# Fitting a minibinder to the aromatic face of a decarboxylase-family protein

A tryptophan, flanked by other aromatic side chains on a helical surface, marked the binding site on this target, a carboxymuconolactone decarboxylase family protein from Bacillota. Its partner was a minibinder of 73 residues.

Target sequence: MMCYLVKCGVERINCHLEIDTLVTVVALMAQGLTDESFRYHLMSAKKNGITREEIAEIITHAAFYCGWPKAWAVFRMAKEIWSDKE

Starting binder: SPRDERTARAFATAMQKTSDHRLDMRDTGDYSGAKQARLRSLMADLIRKFVDLLNSGATVEMVKKYLPDPSLL

A model of the two together, with the target as the first chain:
């Protein structure tokens, strides 16, 4: 919690990487812009420590506001990226 | 597989139930604490089932098969 929100501009920048990535993912999802560039943002989220449980929560909440038709593409990509095989 | 079908059906059922509750709150204007608590519970259950899908062989197409509501497709 504290490293996310608080310390100084430099520390906040580092602590905000996950927040920046999540904002980007949700914004692109809402616009229906789920191309190869979007996939890299999801991969970055996983690399930065976003768990399977966390991405499920994000997609599920966003889907009810963006519309499930737009959310299914993100669901498919998340299933590929957060698979047990990798 | 039968397990994957059960997982997909469970997710679809939870999706529809959550959607119905959200629409009820909106249509009635009832955002009371009890209604919000139920929404949180329904969302928590749906998110758990999403994780089950991520850990399974179930597909989006399998889930959609169990969704009669076109607004969710």
């Amino acid at each position: 919690m504290m490293c996310y929100l608080v310390k100084c501009g430099v520390e906040r920048i580092n602590c905000h990487l996950e927040i920046d990535t999540l904002v980007t993912v949700v914004a692109l999802m809402a616009q229906g812009l789920t191309d190869e560039s979007f996939r890299y943002h999801l991969m970055s989220a996983k690399k930065n420590g976003i768990t399977r449980e966390e991405i499920a929560e994000i997609i599920t909440h966003a889907a009810f506001y963006c519309g499930w038709p737009k959310a299914w593409a993100v669901f498919r990509m998340a299933k590929e990226i957060w698979s047990d095989k990798e | 597989s039968p397990r994957d079908e059960r997982t997909a059906r469970a997710f679809a059922t939870a999706m529809q139930k959550t959607s119905d509750h959200r629409l009820d709150m909106r249509d009635t204007g009832d955002y009371s604490g009890a209604k919000q608590a139920r929404l949180r519970s329904l969302m928590a259950d749906l998110i758990r089932k999403f994780v089950d899908l991520l850990n399974s062989g179930a597909t989006v197409e399998m889930v959609k098969k169990y969704l009669p509501d076109p607004s969710l497709l």

That tryptophan, target W72, met the binder's first and third helices and its tail, while the second helix ran from target F64 toward R52. All structures and outcomes here were predictions, with no experiment behind them.

Each variant was compared with the parent sequence, meaning the best design up to that point. Residues belong to the binder unless marked as the target's.

## Around target W72 and F75

Variant V60A had higher predicted affinity than the starting design and became the parent sequence. In helix 3, valine had touched target W72, F75 and R76, whereas alanine reached only the tryptophan. L53 now met that ring too, although V51 lost target R52. The smaller side chain may have let its neighbours settle closer.

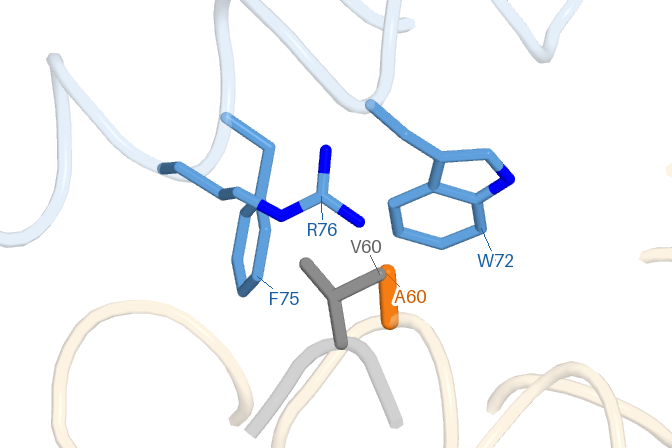
V60A, with the old side chain in gray, the new one in orange, and target W72, F75 and R76 in blue. These views use one predicted model apiece and draw its polar contacts as dashes; the text counts only contacts that most of the models share.

Computed against the parent sequence, F50I+V63L was strongly negative for binding. F50 in helix 2 had spanned target A56, I59 and F75, but isoleucine kept only the last, and L53 lost its hold on target F75 and K79. Position 63 in helix 3 stayed against target W72. Lost packing around position 50 was a plausible cause, though neither change was tested alone.

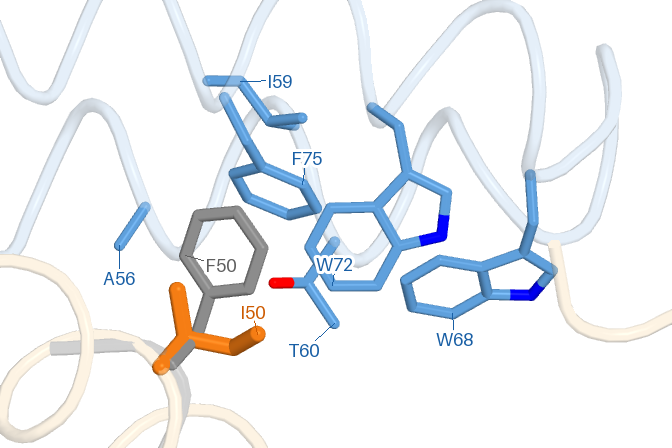
F50I among target A56, I59, T60, W68, W72 and F75.

With A58N, the binder was expected to bind far less strongly. The backbone of A58, in the loop after helix 2, had hydrogen-bonded to target K79. The variant could not be placed reliably on the target, so crowding by the larger asparagine was only a guess.

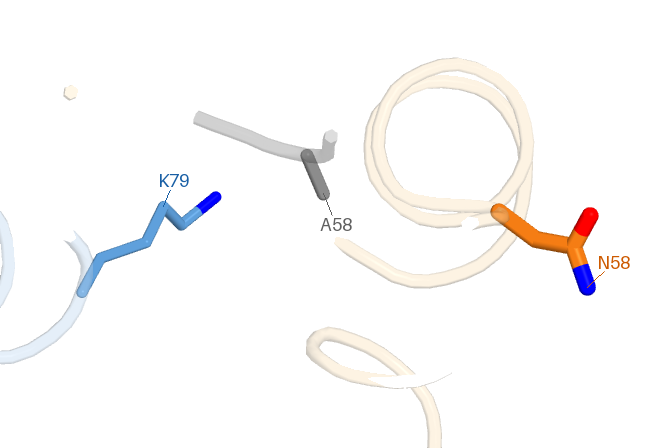
A58N near target K79, with the variant laid onto the parent's pose.

Benchmarked against the parent sequence, M15L ranked about equally for predicted binding and was not kept. Leucine in helix 1 preserved methionine's contacts with target W68 and W72 and added target F64. Elsewhere, L72 gained contacts with both tryptophans while L53 lost target W72.

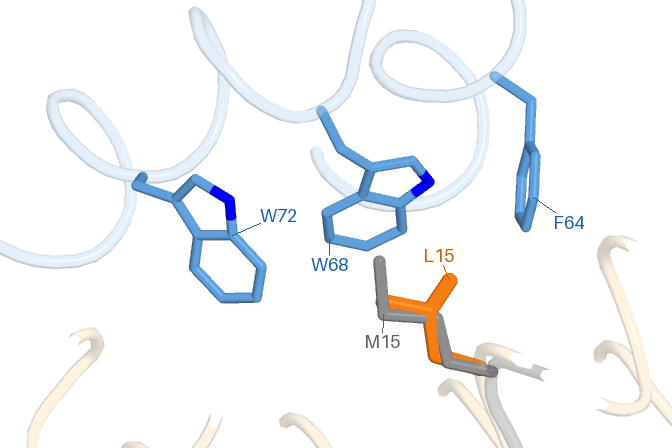
M15L beside target F64, W68 and W72.

The modelled interface after L53F was plausibly far less stable. Leucine in helix 2 had rested against target W72 and F75. Phenylalanine lay against target K79 instead, keeping the backbone hydrogen bond to it. F11 also lost both target tryptophans, suggesting that the bulky ring disturbed packing well beyond its own position.

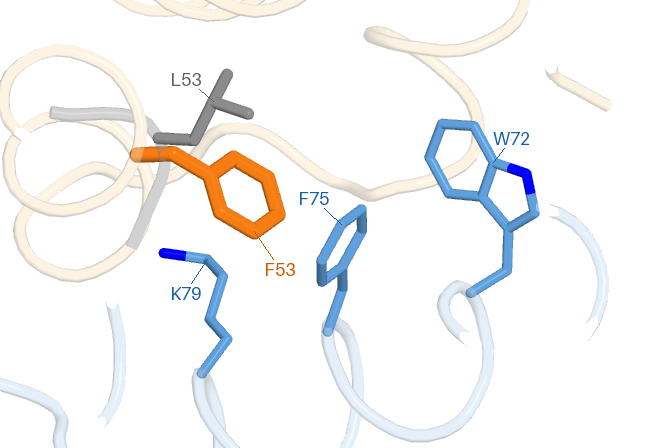
L53F with target W72, F75 and K79.

## Helix 1, the connecting loop and the tail

Variant R22Q had lower predicted affinity than the parent sequence. Both side chains reached from helix 1 to target F64, but the shorter glutamine lacked arginine's hydrogen bond to target Y65. That loss may have outweighed a new contact between F50 and target W68.

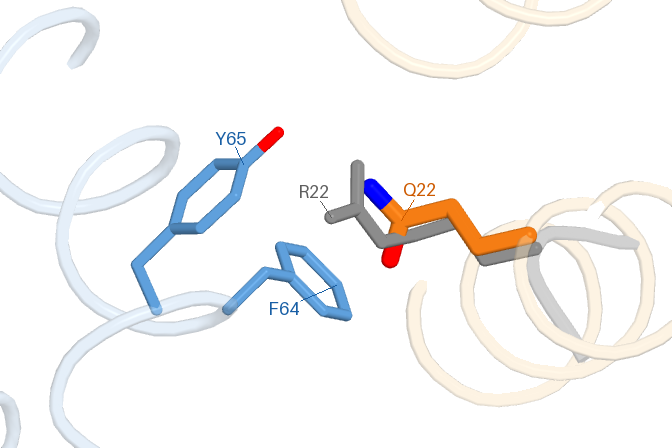
R22Q next to target F64 and Y65.

The computed effect of T59F on binding was strongly negative. This loop threonine had only grazed target F75, yet with phenylalanine no dependable bound arrangement emerged. The contacts did not explain so large an effect, though the loop may have needed a small polar residue to hold its shape.

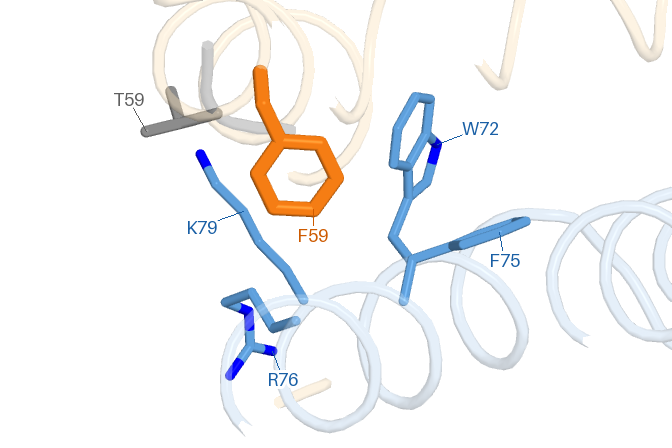
T59F near target W72, F75, R76 and K79.

Carrying L73R, the binder was predicted to bind more strongly, and this became the parent sequence. At the tip of the tail, either residue merely brushed target P69 and W72. Elsewhere, F50 and L72 picked up target W68 and A60 reached target F75, while L53 lost target W72. Any benefit was probably indirect, perhaps because a polar residue suited the chain's end.

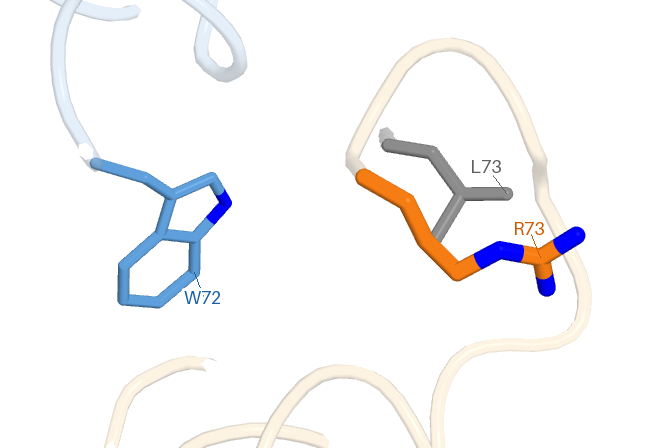
L73R alongside target W72.

Set against the parent sequence, M15L+F50M ranked higher for predicted binding, and both changes were carried forward. Position 15 traded target W72 for target F64 while keeping target W68. At position 50, methionine retained target A56, W68 and F75 but gave up target I59, and L53 regained target W72. M15L had been neutral in an earlier parent, so the flexible methionine may have helped, either by itself or together with the leucine.

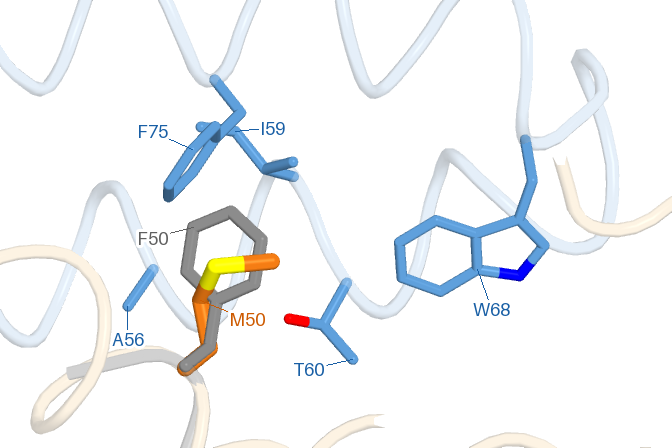
F50M among target A56, I59, T60, W68 and F75.

After R73H, the modelled interface was plausibly as stable as before, and arginine stayed. Histidine skimmed target P69 and W72 just as lightly. L53 slipped off target W72, evidently at little cost.

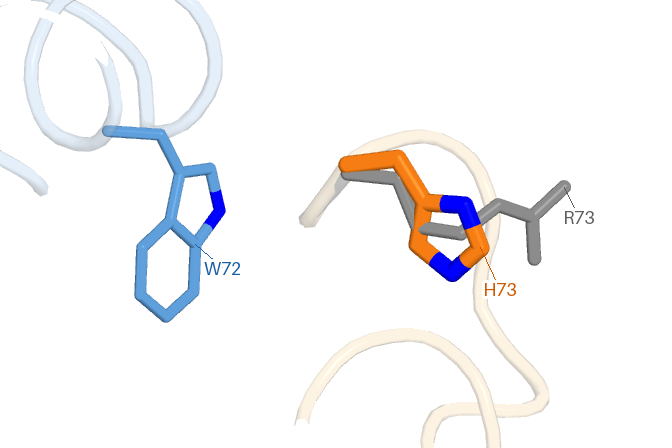
R73H alongside target W72.

## Helix 2 and its neighbouring helices

Variant L54E had lower predicted affinity than the parent sequence. Near the end of helix 2, leucine had nestled among target R52, A56, F75, A78 and K79. Glutamate made a backbone hydrogen bond to target R52 but lost target A78 and K79. Despite the positive charges nearby, this spot seemed to prefer a nonpolar side chain.

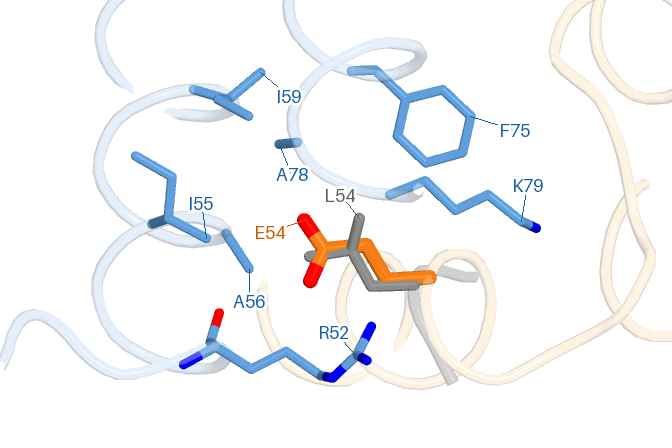
L54E surrounded by target R52, I55, A56, I59, F75, A78 and K79.

Computed against the same parent, L54K was strongly negative for binding. Lysine kept target A56 and F75 and hydrogen-bonded to the backbone of target A78, but lost leucine's contacts with target R52 and K79. The salt bridge from E61 to target R76 also disappeared. Burying either charge was probably costly, and repulsion from the basic neighbours may have added to lysine's penalty.

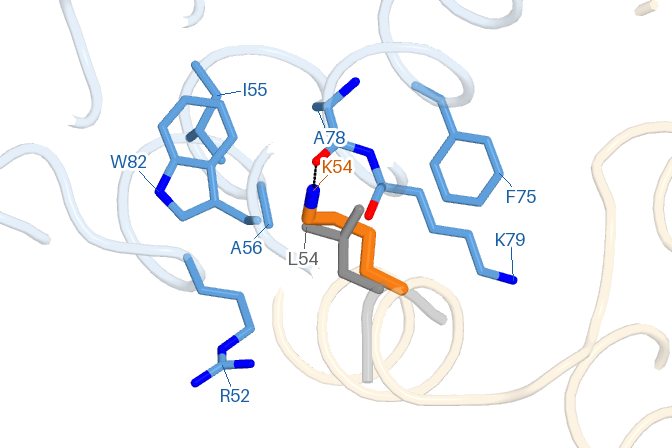
L54K surrounded by target R52, I55, A56, F75, A78, K79 and W82.

With L46I, the binder was expected to bind about as strongly, so leucine remained. Both isomers sat against target T60 and F64 from helix 2. M43 lost target T60 and L53 lost target W72, but the different branching appeared to be tolerated.

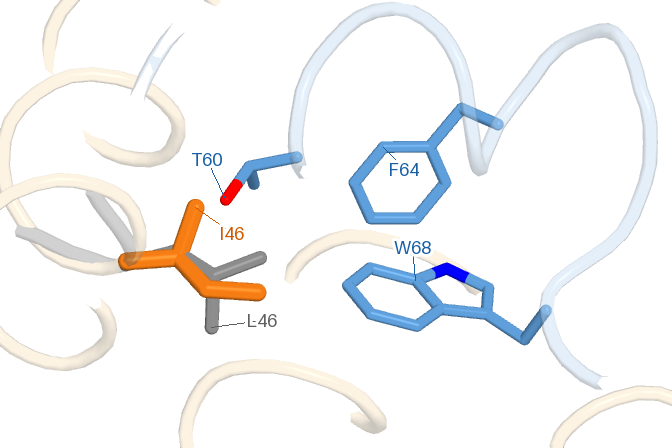
L46I beside target T60, F64 and W68.

Benchmarked against the parent sequence, L15R ranked far lower for predicted binding. Leucine had lain against target F64 and W68, and the arginine variant gave no trustworthy pose. A long, charged side chain was probably a poor match for a patch that had accepted both methionine and leucine.

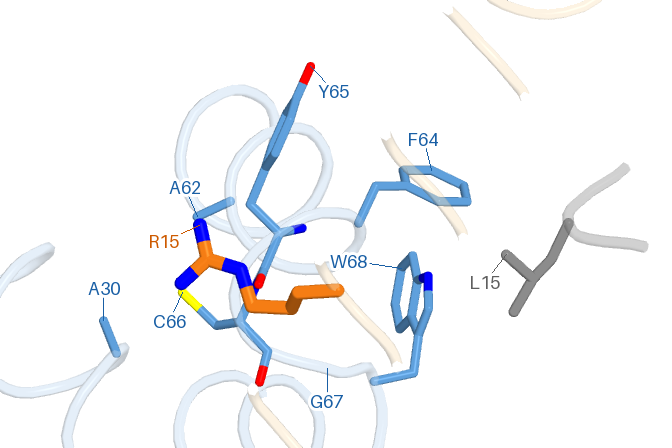
L15R laid onto the parent's pose, near target A30, A62, F64, Y65, C66, G67 and W68.

The modelled interface after I47S was plausibly as stable as before, and the change was not kept. Isoleucine in helix 2 had leaned on target E57 and T60, whereas serine hardly reached them. That packing apparently contributed little.

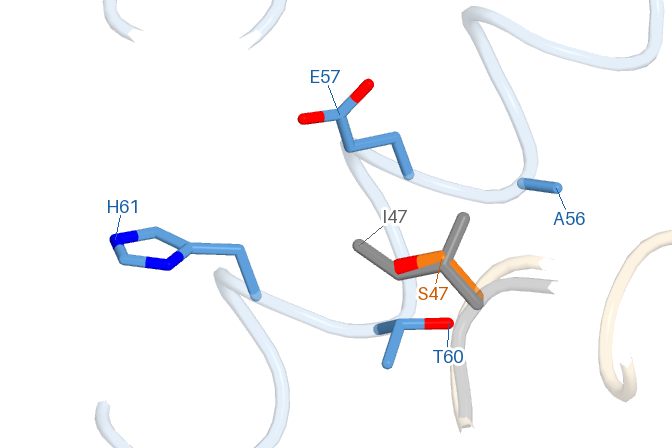
I47S facing target A56, E57, T60 and H61.

Variant K64F+R73Q had similar predicted affinity and left the parent sequence in place. In helix 3, phenylalanine kept lysine's contact with target W72 and removed a positive charge near target R76. Glutamine in the tail, like arginine, only grazed target P69 and W72. Relieving the like-charge pairing brought no evident gain, at least in this combination.

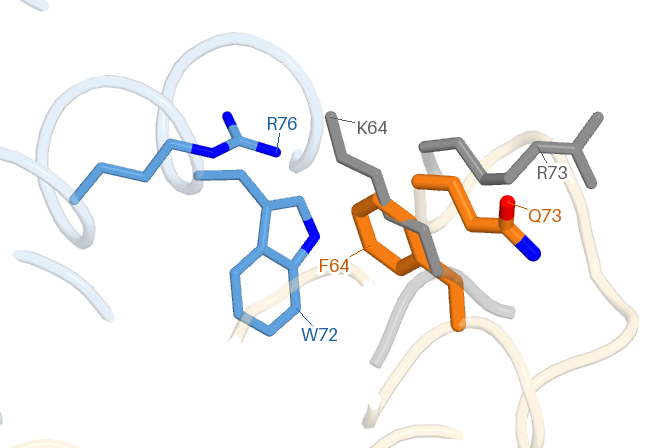
K64F+R73Q with target W72 and R76.

## The whole interface

The best design overall was V60A+L73R+M15L+F50M. It ranked far above the start for predicted binding, and its interface was modelled with confidence.

Final binder: SPRDERTARAFATALQKTSDHRLDMRDTGDYSGAKQARLRSLMADLIRKMVDLLNSGATAEMVKKYLPDPSLR

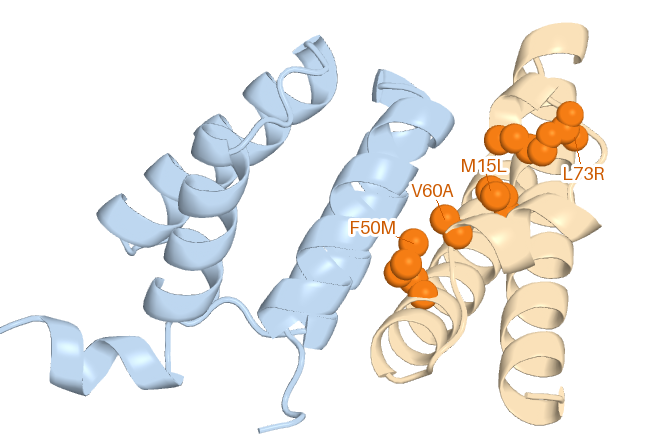
The final complex, with the target in pale blue, the binder in pale orange and side chains that differ from the start as orange spheres.

The predictions favored a close-fitting nonpolar surface over target F64, W68, W72 and F75, supplied largely by F11, L15, M43, L46, M50, L53, L54, V63 and L72. Among the positions varied, that meant leucine or methionine at 15, leucine or isoleucine at 46, methionine at 50 when paired with L15, leucine at 53 and 54, and a small alanine at 60.

Polar contacts bordered this surface, including backbone hydrogen bonds from L53, S56 and A58 to target K79, a hydrogen bond from N55 to target R52, and the salt bridge from E61 to target R76. Arginine was preferred to glutamine at 22, although its hydrogen bond was absent from the final model. Position 47 tolerated serine, and position 73 did well with a polar arginine or histidine.

The predictions argued against arginine at 15, either charge at 54, an aromatic ring at 53, the F50I+V63L pair, and larger side chains at loop positions 58 and 59.